Client: The target is a pectinesterase inhibitor domain-containing protein from Nepetoideae, with this sequence: MIFIVAILAITIPNSTCHRRRSRRSDFSDTHDTEQNFRDLCSRTDRSDVCLNILKSELHRFDNSDNRDIIDSVIDLATDKSKVIGDQLDQWFRDSNDDNLKEKYHSCSNNYNDVERNLQEMHRNLDSDDYRRISDQIDDAEERLDECKREFGSNSFDPGHVGDRNNELKLYLDMVRAASDHL

The starting minibinder is: SEFEEWYNFLKAVEENMDPKMAPVVKPYVTYLLEVGLDIIKFNPELQKNPEIQKLEKKIKEILKNINKYSAEELKEKLKELIEMMEEIFGQ

In silico complex, binder last:
């Protein structure tokens, strides 16, 4: 148990926030995709993890248009939410521990709501309804917080649902950072 | 390196796996294997190595089928991964 936590602890950033940045209203006009990723990720609490995620999914970011970046980040978050939700649903079906089973079911339902919010954001982006996008992010975070309460720091959590919740929170932060200043 | 540390954790899990712990084993191993995939994904030099590419395919296959395995089958699958890793480090 402690060894897997040690691997994740190696990746947890302790870096002092470095003064970095001016606003980047001109993302869409450059081929500097890496700088666009750095600018986006600097608006999250875990900028190094954010950057690693975006670089590993570089194939999704063929265009430098800000709208395409936002769409791609929403898709990343949606895919991640679906993976976690499907895992939780499977563990709900397979668990023989009534307490874990209840928690997996509750979290699975919350992740279904997160996924639905993310899927609907594309329509609101297409209509330039950024207030509704912000409301959907807030709603998704509320659903995620409900799952976080099931798997608090002292909970028995063999599937590391707590760590998965923290990872999804980063994806939601990335969506918010990408949608800022549109 | 993170990859060598991951390998040591994988060995420890396989060596200490009790088949009678079935309800907690699969979610735990799922997380461990996903960490391994992330280490490969975030290290371009690992991604270029053909033996690491084979390992990555094997991990993904195990993850796809993990819910169908018995605890004994899962322990055998982890042993297969460990053997692949030992060949990689032996180069």
């Amino acid at each position: 148990m402690i060894f897997i936590v040690a691997i994740l602890a190696i990746t947890i950033p302790n870096s002092t926030c470095h003064r970095r940045r001016s606003r980047r209203s001109d993302f869409s006009d450059t081929h500097d995709t890496e700088q666009n990723f750095r600018d986006l990720c600097s608006r999250t609490d875990r900028s190094d993890v954010c950057l690693n995620i975006l670089k590993s999914e570089l194939h999704r970011f063929d265009n430098s248009d800000n709208r395409d970046i936002i769409d791609s980040v929403i898709d990343l978050a949606t895919d991640k939410s679906k993976v976690i939700g499907d895992q939780l649903d499977q563990w709900f079906r397979d668990s023989n521990d009534d307490n874990l089973k209840e928690k997996y079911h509750s979290c699975s339902n919350n992740y279904n709501d997160v996924e639905r919010n993310l899927q609907e954001m594309h329509r609101n982006l297409d209509s330039d309804d950024y207030r509704r996008i912000s409301d959907q992010i807030d709603d998704a975070e509320e659903r995620l917080d409900e799952c976080k309460r099931e798997f608090g720091s002292n909970s028995f959590d063999p599937g590391h649902v707590g760590d998965r919740n923290n990872e999804l929170k980063l994806y939601l932060d990335m969506v918010r950072a990408a949608s800022d200043h549109l | 390196s993170e990859f060598e540390e991951w390998y040591n954790f994988l060995k420890a899990v396989e060596e200490n796996m009790d088949p009678k712990m079935a309800p907690v084993v699969k979610p735990y191993v799922t997380y461990l294997l996903e960490v391994g995939l992330d280490i490969i994904k975030f290290n371009p030099e690992l991604q270029k190595n053909p033996e690491i590419q084979k390992l990555e395919k094997k991990i993904k296959e195990i993850l796809k089928n993990i819910n169908k395995y018995s605890a004994e089958e899962l322990k055998e699958k982890l042993k297969e991964l460990i053997e692949m890793m030992e060949e990689i480090f032996g180069q």

Consultant: All structures and binding effects here come from computation rather than measurement.

Client: What does p.Ala12Lys do in the binder's first helix?

Consultant: The predicted effect is neutral, so the starting design remains the reference, the design each trial builds on and is compared with. Neither side chain steadily touches the target, although the binder shifts, separating its Lys41 from target Glu57 and its Phe42 from target Ile53 and Ser56.

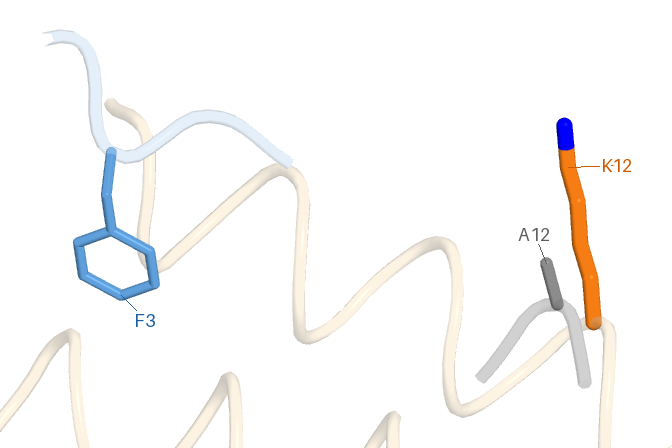
Here p.Ala12Lys appears near target Phe3, with the old side chain gray, the new one orange and target residues blue. Only one of the repeated predictions is pictured each time, with dashes for its possible hydrogen bonds; a bond that most other predictions lack is treated as absent in the text.

Client: And p.Glu2Leu/p.Glu5Asp/p.Glu34Lys/p.Phe42Tyr?

Consultant: This variant is predicted to bind far worse, with no reliable placement. In the reference, binder Glu34 hydrogen-bonds to target Gln87 and forms a salt bridge with target Arg164. Lysine might repel that arginine, but the other edits could contribute.

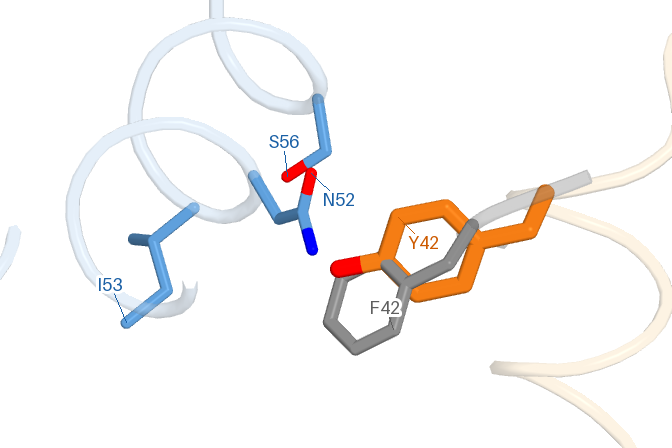
The edit p.Phe42Tyr is shown with target Asn52, Ile53 and Ser56.

Client: What about p.Glu2Asp/p.Pro23Asp/p.Val24Leu/p.Pro27Ala?

Consultant: The predicted effect is strongly negative, and the new contacts are uncertain. In the reference's second helix, Val24 rests against target Phe156 and Pro158, and Pro27 against target Trp91. Reshaping this nonpolar patch while removing two prolines may spoil the fit.

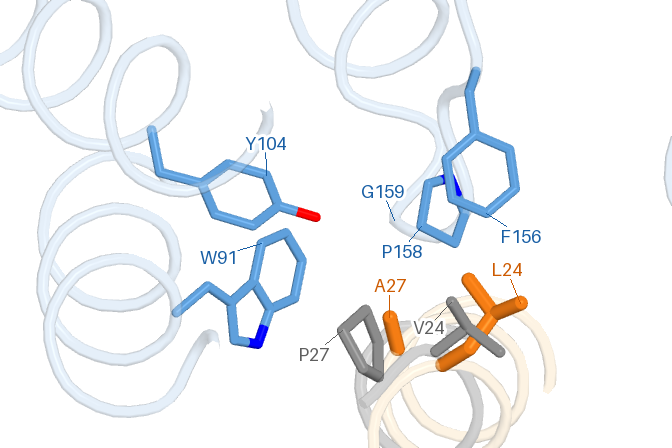
Overlaid on the reference pose, p.Pro27Ala/p.Val24Leu appears with target Trp91, Phe156 and Pro158.

Client: How does p.Glu5Asp/p.Phe9Tyr/p.Tyr28Phe/p.Glu34Phe fare?

Consultant: It is predicted to bind much worse, and no dependable complex emerges. Phenylalanine at binder position 34 cannot reproduce glutamate's polar bonds, a plausible cause that this trial does not isolate.

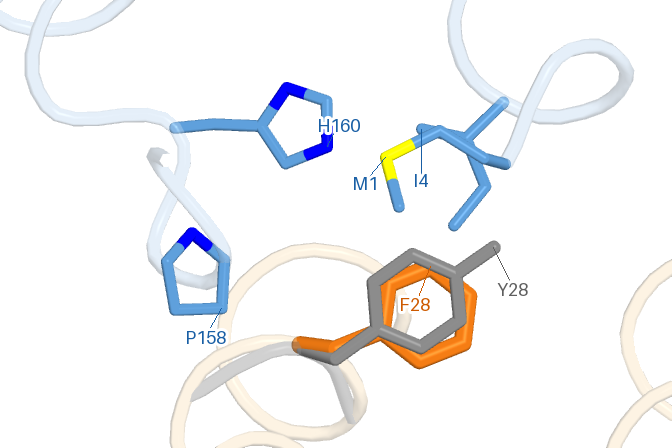
On the reference pose, p.Tyr28Phe is drawn with target Met1, Ile4, Pro158 and His160.

Client: What happens with p.Ser70Asp, in a binder loop?

Consultant: Predicted binding is about the same, and the edit is not kept. The binder shifts, but neither serine nor aspartate makes lasting contact with the target.

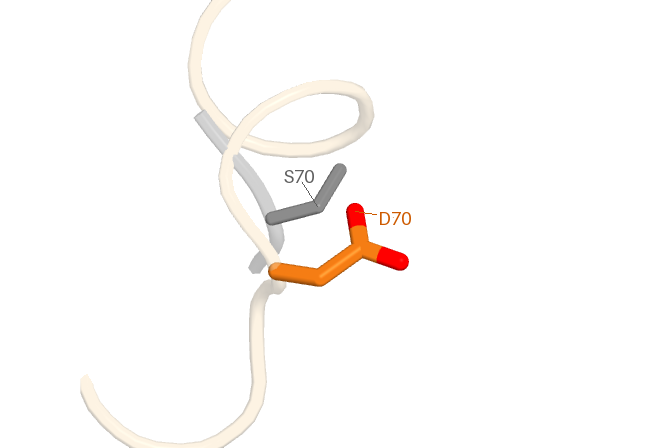
The edit p.Ser70Asp has no target residue close enough to draw.

Client: And p.Lys20Ser/p.Val35Lys/p.Phe42Asn/p.Ala71Leu?

Consultant: That has a large negative predicted effect. Binder Phe42 lies against target Asn52, Ile53 and Ser56, whereas the smaller, polar asparagine loses those contacts and the pose moves. The other edited positions have no steady target contact before or after, but might affect the binder's fold.

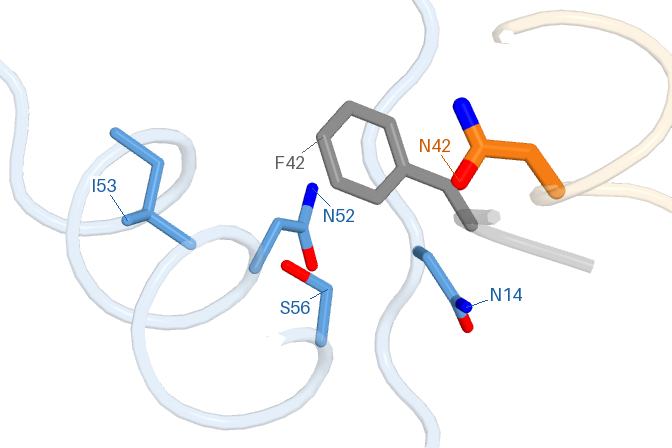
Target Asn14, Asn52, Ile53 and Ser56 are drawn around p.Phe42Asn.

Client: What does p.Pro27Phe do alone?

Consultant: The design is predicted to bind far worse and cannot be placed reliably. Binder Pro27's compact ring sits against target Trp91. An aromatic partner for tryptophan sounds attractive, but the site may depend on proline's shape or its constraint on the backbone.

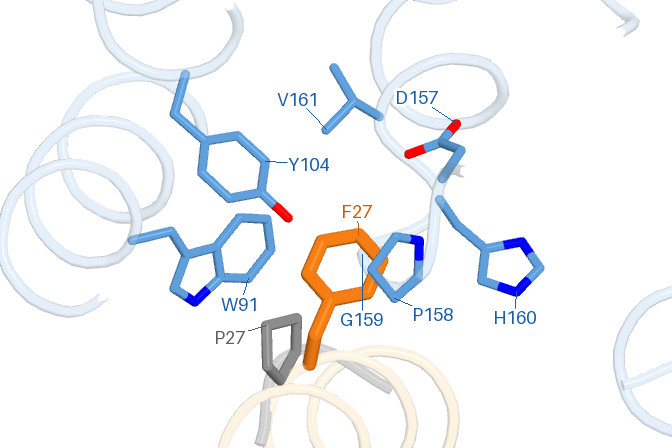
Laid onto the reference pose, p.Pro27Phe appears with target Trp91, Tyr104 and Pro158.

Client: How about p.Phe9Tyr/p.Val24Lys?

Consultant: The predicted effect is sharply negative, leaving no trustworthy pose. Binder Phe9 only grazes target Phe3 and Ile4, while binder Val24 meets target Phe156 and Pro158. A long, charged lysine may suit that nonpolar surface poorly, though either edit could be responsible.

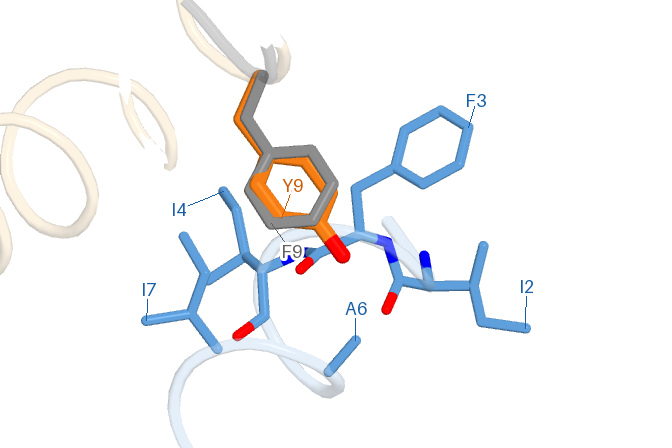
On the reference pose, p.Phe9Tyr is shown near target Phe3, Ile4 and Ile7.

Client: And p.Phe9Leu/p.Pro27Thr/p.Lys41Leu/p.Asn67Ile?

Consultant: It is predicted to bind much worse, with its placement unresolved. The binder gives up both the proline against target Trp91 and the lysine paired with target Glu57. The earlier lone edit of Pro27 makes the proline a reasonable suspect.

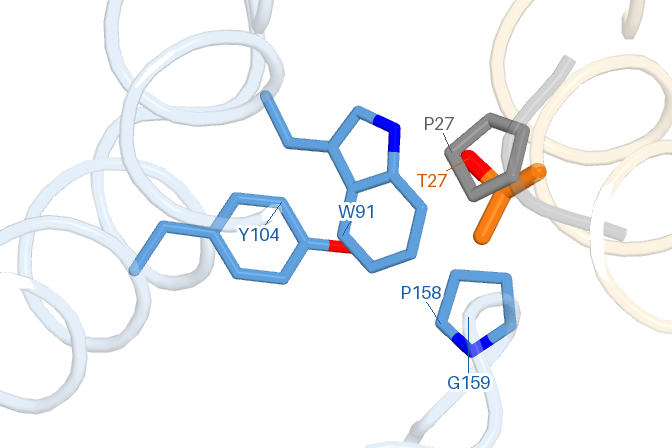
Target Trp91, Tyr104 and Pro158 accompany p.Pro27Thr, overlaid on the reference pose.

Client: What comes of p.Phe9Glu?

Consultant: The predicted effect is positive, and this variant becomes the reference. The binder's first helix loses its light touch on target Phe3 and Ile4, and Glu9 gains no steady partner. Binder Tyr31 also stops packing against target Asp163. These contacts do not explain the gain.

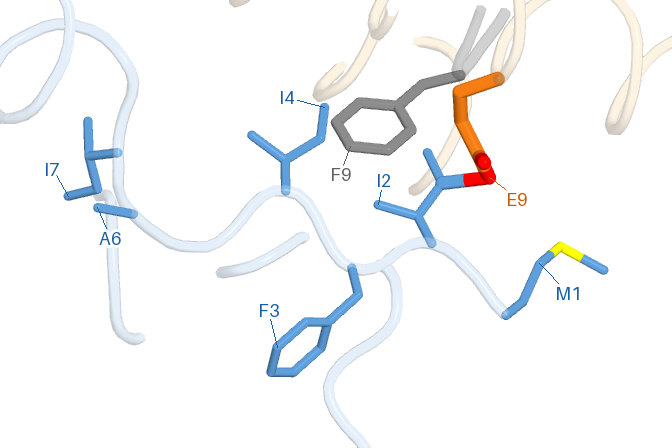
The edit p.Phe9Glu is drawn with target Met1, Phe3, Ile4 and Ile7.

Client: From there, what does p.Glu2Leu/p.Pro27Ile/p.Val35Tyr/p.Asn67Gln do?

Consultant: It is predicted to bind far worse, despite added contacts. Binder Ile27 reaches target Tyr104 and Pro158 as well as Trp91, and binder Tyr35 newly meets target Ile4, Ile7 and Ile10. However, the pose shifts, and hydrogen bonds from binder positions 2 and 34 to target Thr11 and Gln87, respectively, disappear. Extra packing apparently cannot offset the disturbed fit.

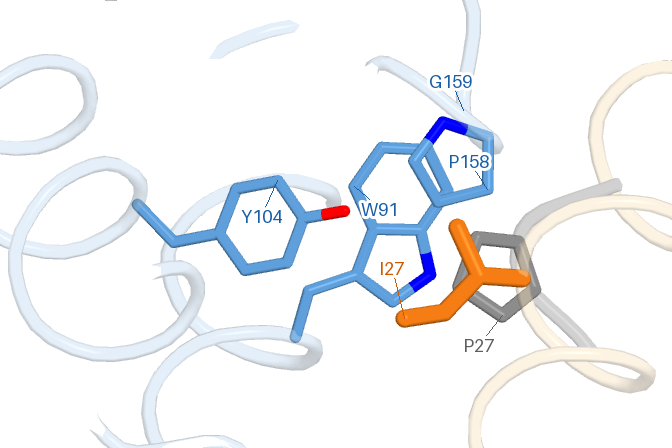
Target Trp91, Tyr104, Pro158 and Gly159 are shown with p.Pro27Ile.

Client: And p.Glu2Asp by itself?

Consultant: Predicted binding is essentially unchanged, so the reference stays. The shorter side chain loses the hydrogen bond to target Thr11 as the binder shifts, suggesting that this bond matters little.

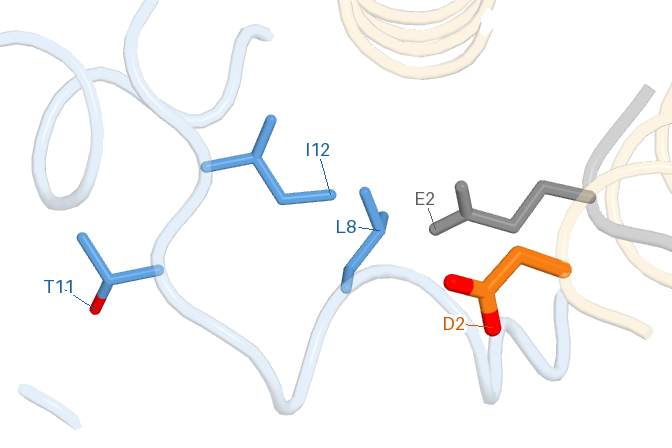
The edit p.Glu2Asp appears beside target Leu8, Thr11 and Ile12.

Client: What about p.Trp6Leu/p.Met17Phe/p.Val24Asn/p.Asn67Ser?

Consultant: This design is predicted to bind better, and all four edits enter the reference. In a shifted pose, binder Asn24 keeps valine's contact with target Phe156 but not Pro158, and binder Ser67 still meets target Gln90. Binder positions 6 and 17 have no stable target contact either way. Nothing here clearly explains the gain or singles out one edit.

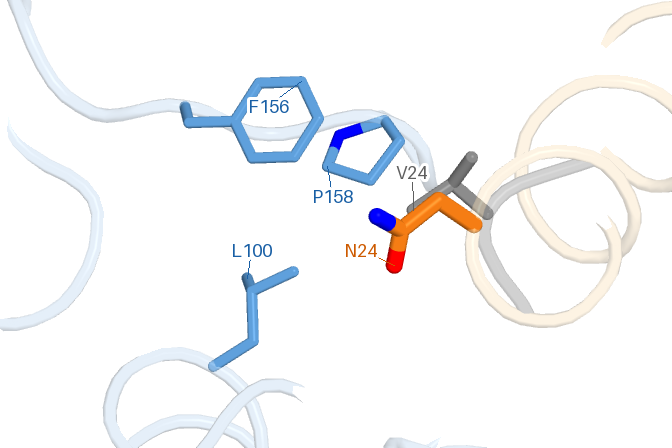
Target Leu100, Phe156 and Pro158 are drawn with p.Val24Asn.

Client: How does p.Glu34Leu fare?

Consultant: Its predicted effect is strongly negative. Leucine only brushes target Gln87 and Arg164, where glutamate makes a hydrogen bond and a salt bridge. The binder moves and its Tyr31 gains a hydrogen bond to target Asp163, which does not compensate. This lone edit suggests that the carboxylate matters.

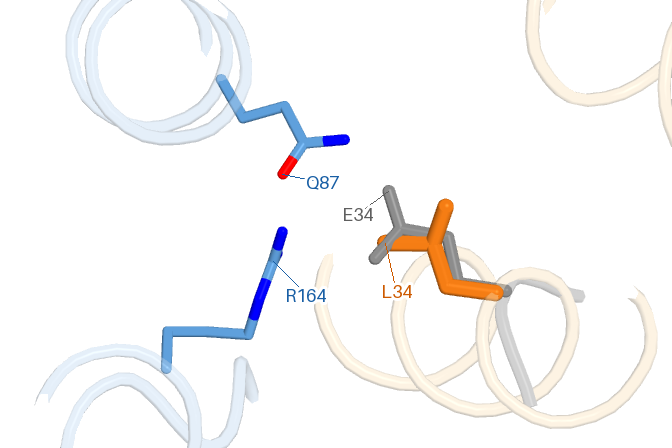
The edit p.Glu34Leu is shown with target Gln87 and Arg164.

Client: And p.Tyr28Lys/p.Thr30Tyr/p.Tyr31Gln/p.Glu34Trp?

Consultant: The variant is predicted to bind far worse, without a credible pose. In the reference, binder Tyr28 and Tyr31 lean on target His160, and binder Thr30 on target Trp91. Replacing these along with Glu34 rewrites much of the second helix's binding face, so blame cannot be apportioned.

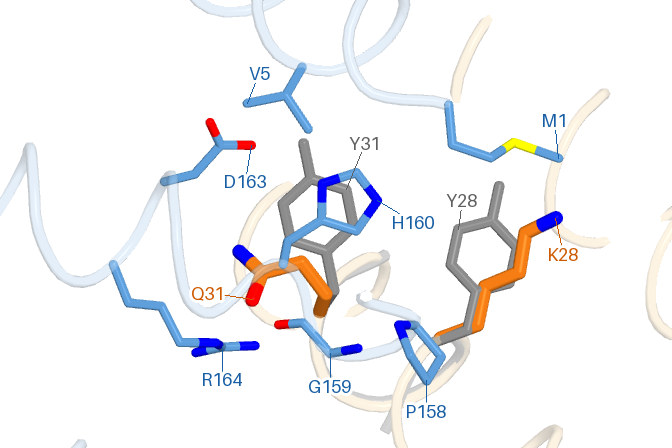
Overlaid on the reference pose, p.Tyr31Gln/p.Tyr28Lys appears with target Met1, Pro158, His160 and Asp163.

Client: What does p.Glu34Gln/p.Ile39Pro/p.Phe42Ile/p.Ser67Tyr do?

Consultant: The predicted effect is again very negative. Binder Gln34 hydrogen-bonds to target Arg164 but lacks the salt bridge and the bond to target Gln87. Binder Ile42 loses target Ile53, and binder Lys41 loses its pairing with target Glu57. Binder Pro39 makes no steady target contact, but could distort the second helix.

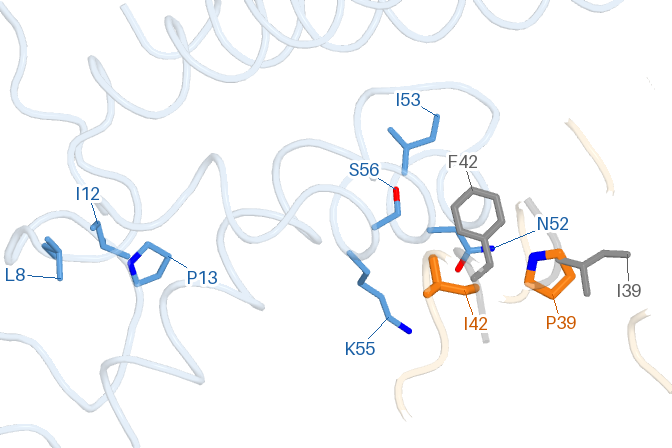
Target Asn52, Ile53 and Ser56 are among the residues around p.Phe42Ile/p.Ile39Pro.

Client: How about p.Ala22Leu/p.Phe42Met?

Consultant: It is predicted to bind better and becomes the reference. Binder Met42 retains target Asn52 but not Ile53 or Ser56, and binder Lys41 loses its salt bridge. Binder Leu22, like alanine, has no steady target partner. The contacts leave the improvement unexplained, and either edit could account for it.

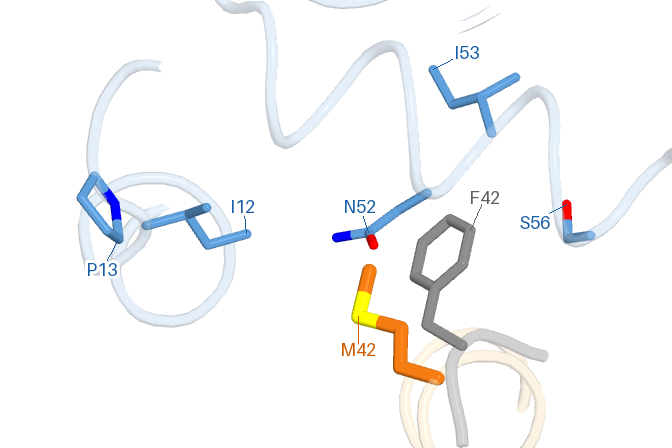
The edit p.Phe42Met is drawn with target Asn52, Ile53 and Ser56.

Client: And p.Tyr31Leu?

Consultant: The predicted effect is heavily negative, so the reference stands. Binder Tyr31 lies against target His160, whereas the leucine variant has no reliable placement. A flat aromatic ring probably suits the histidine better than a branched side chain, and the hydroxyl may also matter.

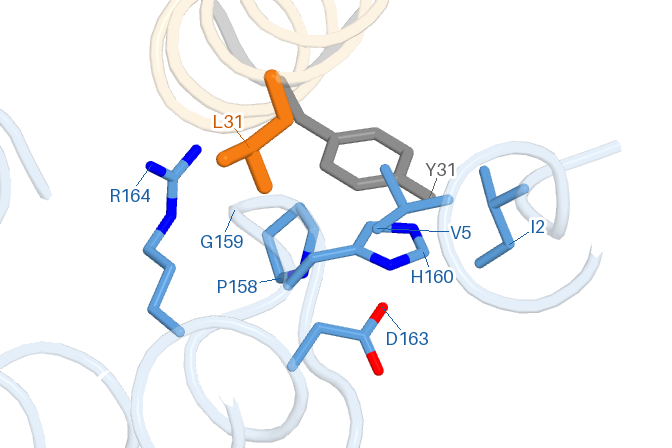
On the reference pose, p.Tyr31Leu appears with target His160, Asp163 and Arg164.

Client: Which design is best overall?

Consultant: The one carrying p.Trp6Leu/p.Phe9Glu/p.Met17Phe/p.Ala22Leu/p.Val24Asn/p.Phe42Met/p.Asn67Ser. It is predicted to bind far better than the start, with a confidently modelled interface. Its sequence is: SEFEELYNELKAVEENFDPKMLPNVKPYVTYLLEVGLDIIKMNPELQKNPEIQKLEKKIKEILKNISKYSAEELKEKLKELIEMMEEIFGQ

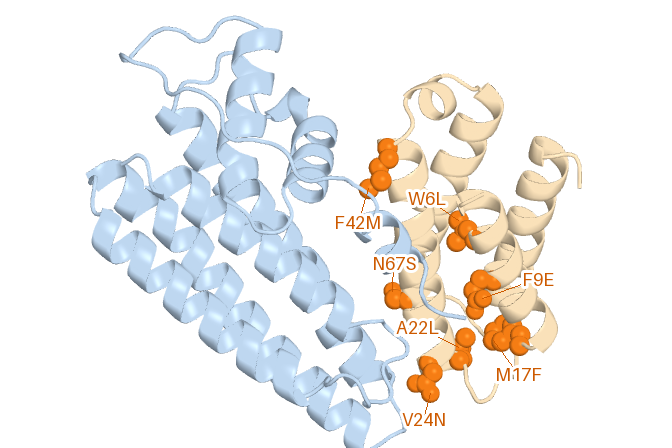
The whole final complex shows the target pale blue, the binder pale orange and side chains differing from the start as orange spheres.

Client: What does this target want from a binder?

Consultant: The predictions favor an interface carried by the binder's second helix. Single edits give the clearest support to compact Pro27 against target Trp91, aromatic Tyr31 against target His160, and negatively charged Glu34 pairing with target Gln87 and Arg164. Binder Tyr28, Thr30, Val35 and Lys41 add packing against target His160, Trp91, Ile4 and Ser56, respectively, though none is tested alone.

Other positions allow some change. In the final model, binder Glu9 hydrogen-bonds to the backbone of target Met1, binder Asn24 meets target Phe156 and Pro158, flexible binder Met42 touches target Asn52, and small binder Ser67 touches target Gln90. Of these, only Glu9 has an isolated predicted benefit.

The predictions argue against replacing binder Pro27, removing the ring at position 31, or neutralizing or reversing the charge at position 34. They favor preserving that core while varying its surroundings, without assuming that more contacts make a better design.